# Substitutions in a minibinder against a DSBA-like thioredoxin domain

Target, a DSBA-like thioredoxin domain-containing protein from Nectriaceae: MLIDIVIHGDILCPWCFLQKKTLEDAMERYQALHPEVEFDVTWKPFLLYPTLRRGDKRALYEKLMSPEKLRLFTSRLQTTGARYGIEFSVTGKTGPSQPAHRLVALTLETRGANVQSAFLDALFRGHFENGADIADEAWLMHVGRTEAKLEDSDMRAALLGPGLGKTLEDEVRTAAIAGVEAVPCVTVQKKYRVGGYQESDIFESLFDKIRRENR

Starting minibinder, 71 residues: MSFPEQYRAKSQIFRDLLKEHPNATLDEKSHFRMWEVLFAMVDDDLESFKEDARKPLEEEIEEGKKKRARQ

The site centered on a hydrophobic patch that included target W15, L48, Y49, L64, M65 and F73, bordered by the charged K69, R76 and E181. The binder laid helix 2 and the following loop across it, with helices 1 and 3 at the edges. All structures and rankings came from predictions of the interface, and none was checked by experiment.

Each round modified the best design so far, called the reference. Substitutions were carried forward only when the variant ranked better.

## Helix 2 and its neighbors

Round 1 tried H31V, which ranked about the same as the starting design. Histidine had hydrogen-bonded to target Y49 and also lain against K63 and L64. Valine kept only a nonpolar contact with Y49, suggesting that the hydrogen bond was dispensable.

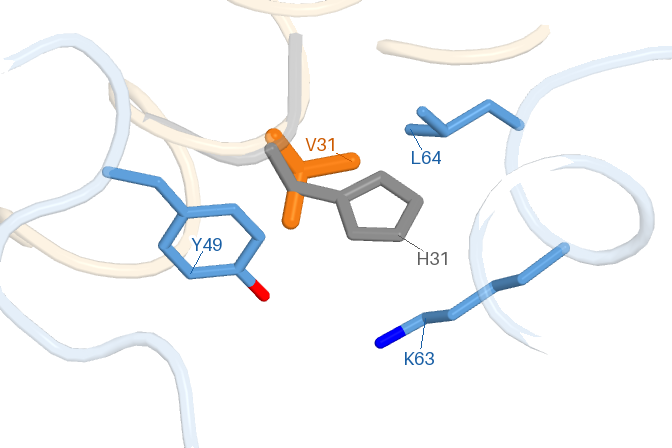
H31V, with the old side chain in gray, the new one in orange, and target Y49, K63 and L64 in blue. These views use one predicted model apiece and draw its polar contacts as dashes; the description keeps to bonds found in a majority of the models.

In round 2, R33Y ranked worse. Arginine had only grazed target F46, L48 and E181, and tyrosine could not be placed reliably. A flexible cation may suit the neighborhood of E181 better than a rigid ring.

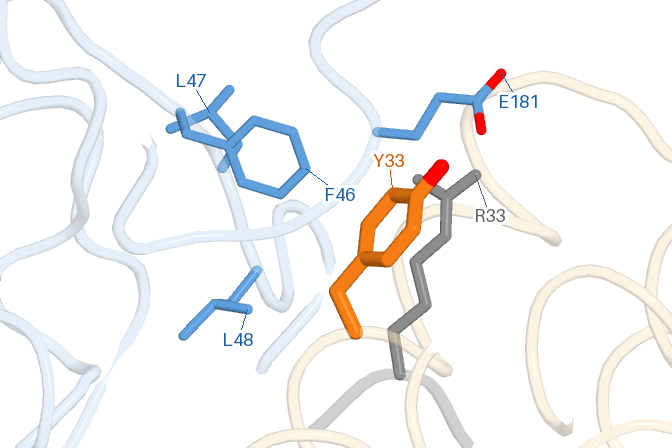
R33Y beside target F46, L47, L48 and E181.

R15Y, in round 3, left the ranking essentially unchanged. On helix 1, tyrosine made fuller contact with target E181 than arginine had. Meanwhile binder F39 shifted from target K69 to L64 and F73, and binder L38 lost target M65.

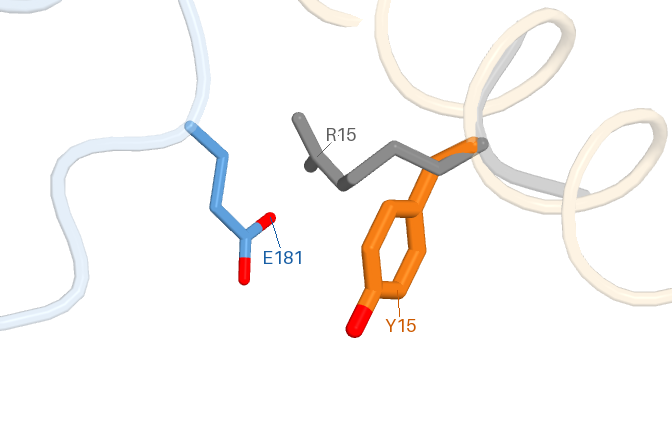
R15Y next to target E181.

Round 4 combined V37Y with P56W and ranked worse. Tyrosine gave up valine's contact with target C13 and reached V183, hydrogen-bonding to its backbone. On helix 3, tryptophan bonded to the backbone of target L64, a residue that binder H31 no longer touched. The added bonds brought no net benefit, and neither substitution could be blamed alone.

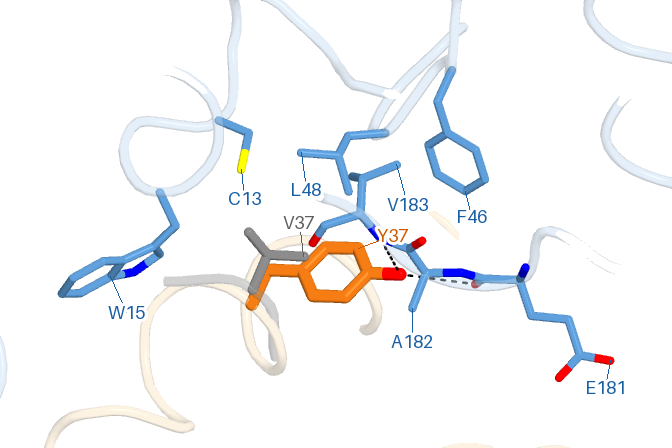
V37Y among target C13, W15, L48 and V183.

With M34F in round 5, the design ranked level with the reference. Methionine had nestled among target L48, Y49, L60 and L64. Phenylalanine kept these and added L12 and Y61, so the pocket apparently accepted a ring without rewarding it.

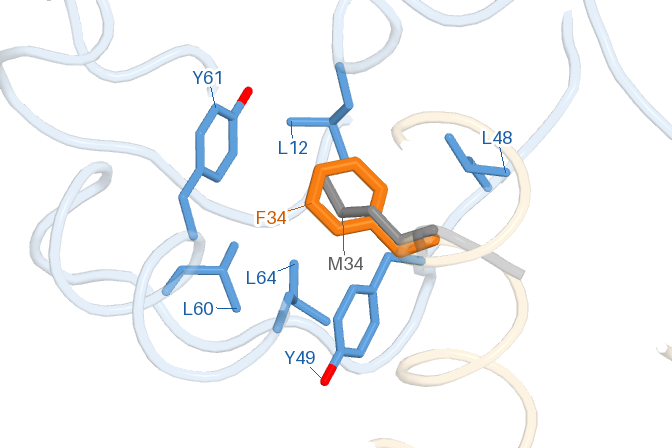
M34F with target L12, L48, Y49, L60, Y61 and L64.

## Helix 1 and the middle of helix 2

F3P ranked better in round 6 and became the reference. Phenylalanine had leaned on target R76, whereas proline merely brushed Q198. Binder P4 gained target I202 and binder R33 settled against target E181 and A182, although binder V37 lost its backbone hydrogen bond to target W15. Proline often suits the start of a helix, and may have helped by adjusting how the binder sat.

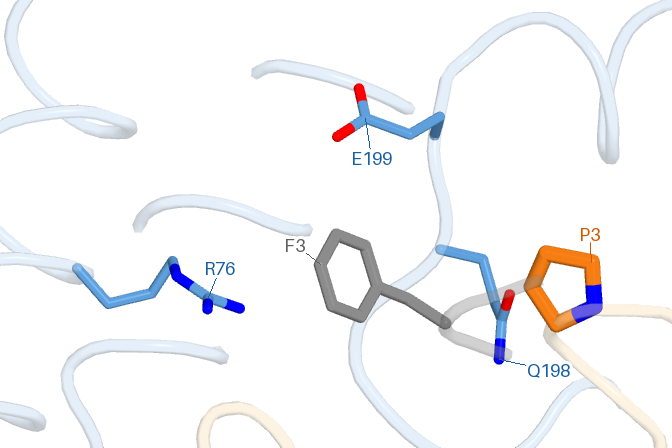
F3P near target R76, Q198 and E199.

Round 7, M34I, ranked far worse. Isoleucine still met target L48, Y49 and L64 but fell short of L60, and binder R33 lost its hold on target E181 and A182. Both methionine and phenylalanine had reached L60, so the pocket probably needed more reach than a short, beta-branched side chain offered.

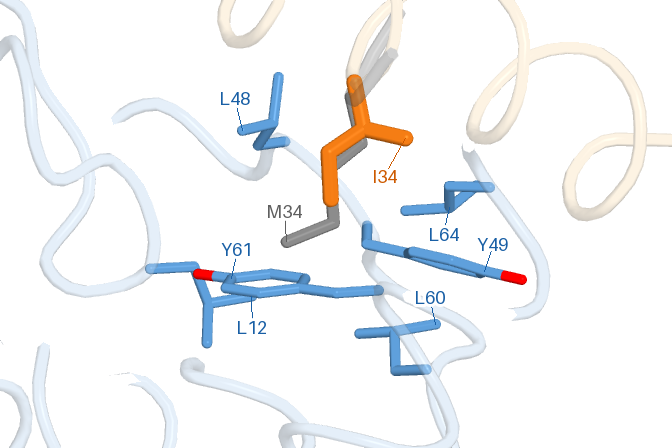
M34I with target L12, L48, Y49, L60, Y61 and L64.

## The rim of the site

In round 8, D52A made no real difference to the ranking. Alanine removed a salt bridge from helix 3 to target K69 and scarcely reached the lysine. Salt bridges at an interface edge compete with water, which may explain the tolerance.

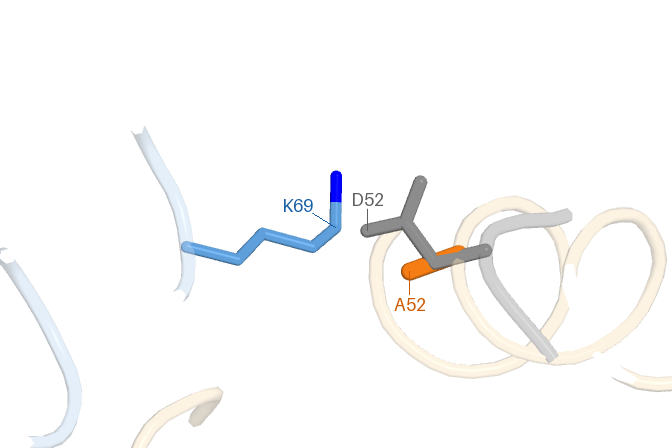
D52A opposite target K69.

Y7H and S30I together ranked far worse in round 9. Histidine kept tyrosine's contacts with target G195 and G196, while isoleucine added target P50 to serine's contact with Y49. Despite some gains elsewhere, binder L26 came away from target P50 and T51, and binder D27 lost its hydrogen bond to T51. Loosening that end of helix 2 was a plausible cause, but the substitutions were not tested separately.

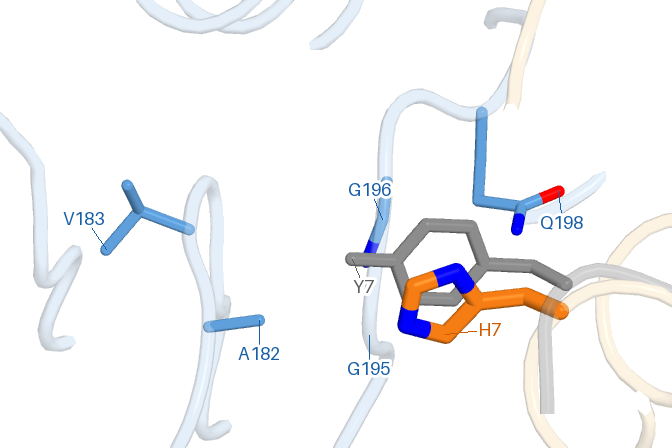
Y7H near target G195, G196 and Q198.

Round 10 tested D52W, and the ranking held steady. Tryptophan lay against target K69 without the salt bridge, and a few contacts shifted elsewhere. With aspartate, alanine and tryptophan all comparable, this position seemed indifferent to size and charge.

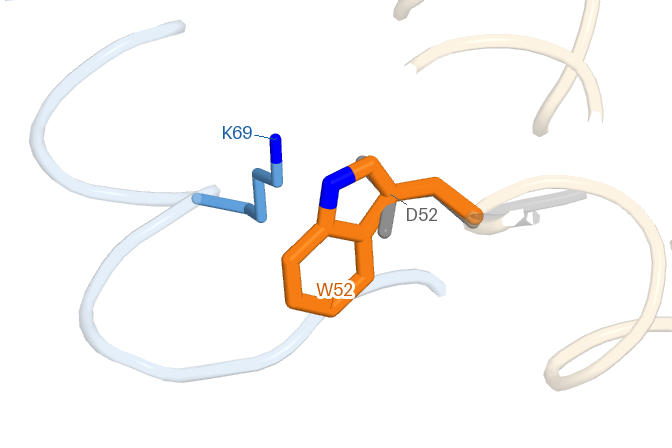
D52W opposite target K69.

D43I, in round 11, ranked better and was kept. Both side chains only skimmed target K69, so direct contact did not explain the gain. Nearby, the backbone of binder V42 gained a hydrogen bond to target R76, and binder F39 replaced L38 against target M65, hinting at an indirect effect through the loop.

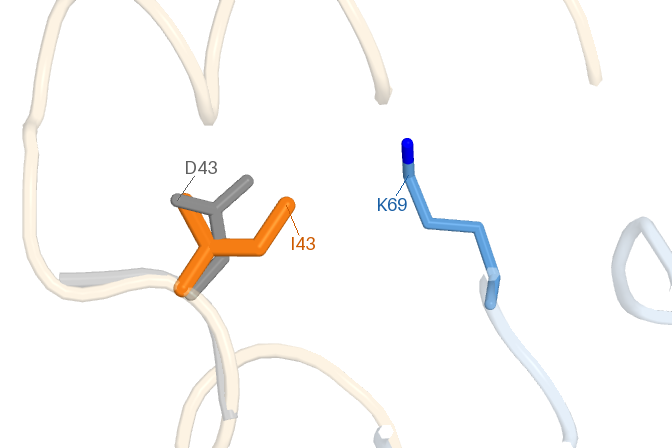
D43I near target K69.

## The C-terminal end of helix 2

Round 12 introduced E36F, which ranked far better and joined the reference. Glutamate had hardly reached target A182, but phenylalanine rested against it. Binder V37 also gained A182, and binder L38 and M41 picked up target M65 and G196, respectively, though the V42 bond to target R76 was lost. A nonpolar ring likely covered this loop better than an acid, and may also have relieved repulsion from target E181.

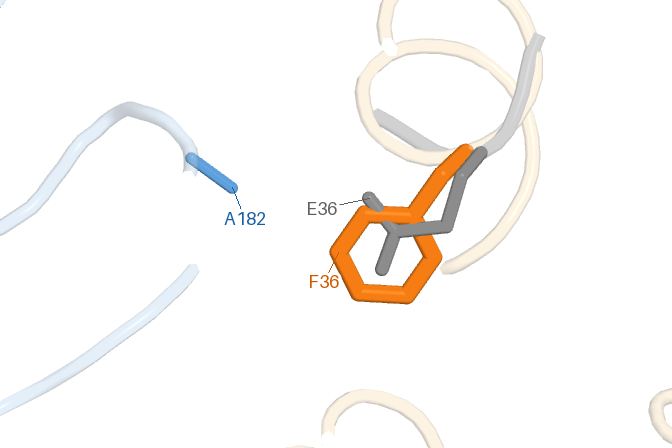
E36F beside target A182.

F39H ranked on a par with the reference in round 13. Histidine retained target M65 and K69 but lost F73. Other changes may have offset one another: binder H31 and V42 regained hydrogen bonds, while binder L38 lost its bond to target W15.

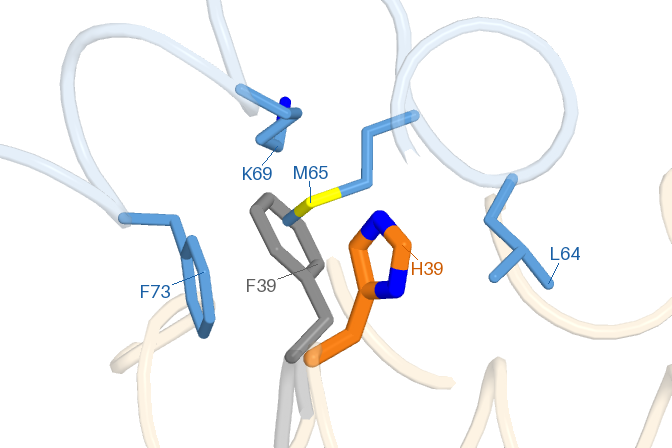
F39H among target L64, M65, K69 and F73.

Round 14 paired F39M with P56V; the design ranked better, and both were carried forward. Methionine kept target M65 and F73 but left K69, which binder I43 now contacted, and binder V42 again bonded to target R76. Valine lightly touched target L64, where proline had made no steady contact. A flexible methionine may have let the loop settle, but the credit belonged to the pair.

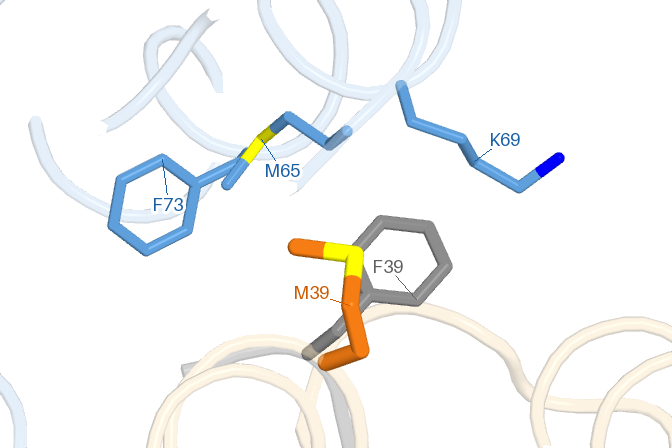
F39M among target M65, K69 and F73.

## Around target E181, M65 and W15

In round 15, R33K ranked about the same. Lysine reproduced arginine's contacts with target F46 and L48 and its hydrogen bond to the E181 backbone. Set beside R33Y, this suggested a preference for a long, flexible chain with a positive tip.

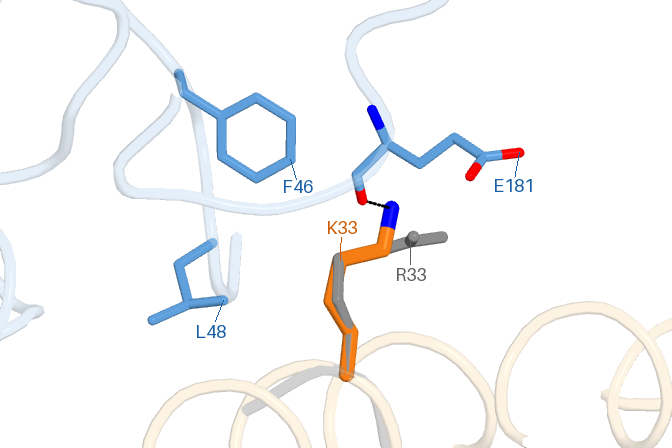
R33K beside target F46, L48 and E181.

M39L did not appreciably move the ranking in round 16. Leucine held target M65 and traded F73 for K69, while binder V42 lost its bond to target R76. That bond therefore seemed inessential.

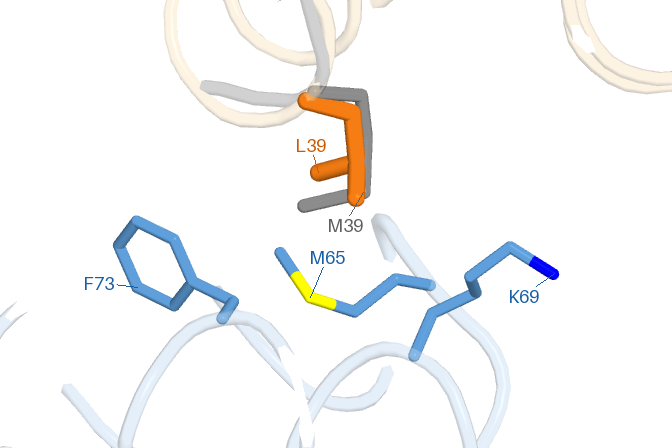
M39L among target M65, K69 and F73.

Round 17, S11R, ranked alongside the reference. Like serine, arginine made only glancing contact with target E181, and binder R15 lost its own contact there. The extra positive charge evidently found no firm partner.

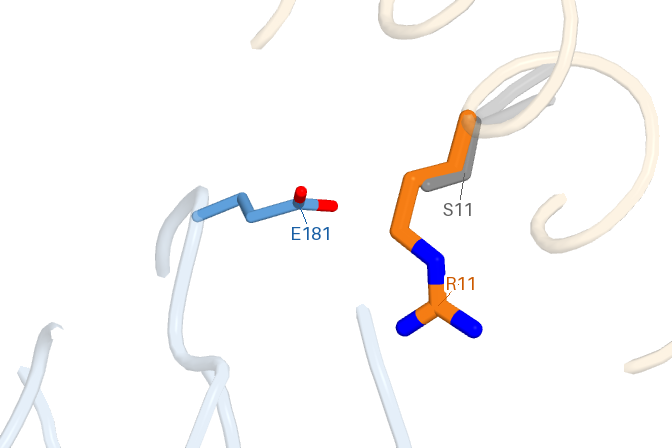
S11R near target E181.

M41H, in round 18, ranked neither better nor worse. Histidine preserved methionine's contacts with target W15 and Y197 and the backbone bond to R76. It also touched target G196 and hydrogen-bonded to the Y197 backbone, gains perhaps offset by the cost of taking a polar ring out of water.

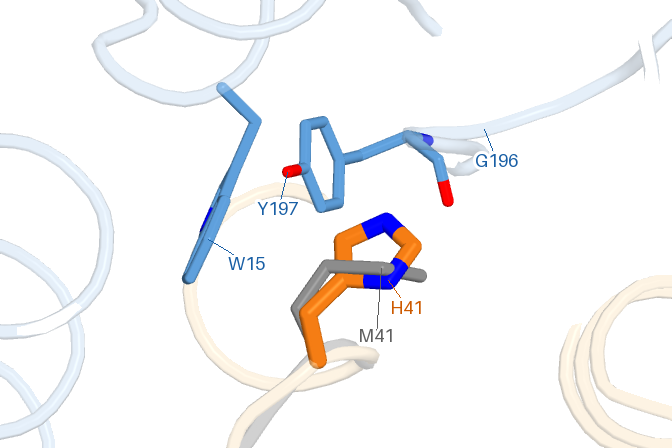
M41H with target W15, G196 and Y197.

## The interface as a whole

The best design was that of round 14, carrying F3P, E36F, F39M, D43I and P56V. It ranked far better than the start, and its interface was predicted with confidence.

Its sequence: MSPPEQYRAKSQIFRDLLKEHPNATLDEKSHFRMWFVLMAMVIDDLESFKEDARKVLEEEIEEGKKKRARQ

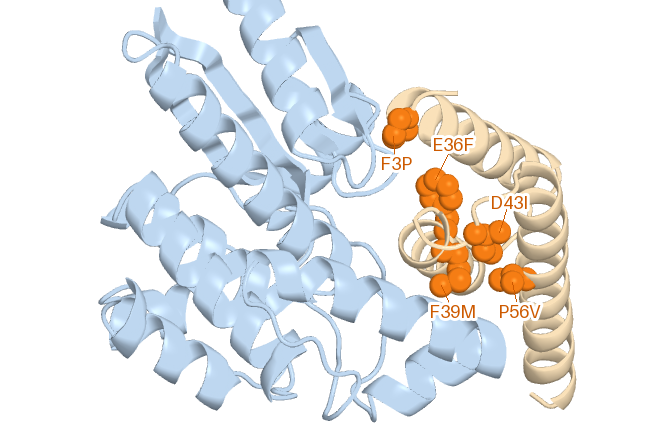
The final complex, with the target in pale blue, the binder in pale orange, and side chains that differ from the start as orange spheres.

The predictions favored a hydrophobic face on binder helix 2: methionine or phenylalanine at 34 to reach target L60, phenylalanine at 36 against target A182, and methionine or leucine at 39 beside target M65. Binder V37, L38, M41 and V42 completed that surface, with histidine also accepted at 41. Around it, they favored proline at binder position 3, arginine or lysine at 33, and isoleucine over aspartate at 43, with binder L26 and D27 staying against target T51. Binder positions 11, 15, 31 and 52 tolerated the alternatives tried.

The predictions disfavored isoleucine at 34, tyrosine at 33, and the pairs V37Y with P56W and Y7H with S30I. Extra contacts or hydrogen bonds alone were a poor guide, and the clearest predicted gain came from replacing an acid with a nonpolar ring beside target A182.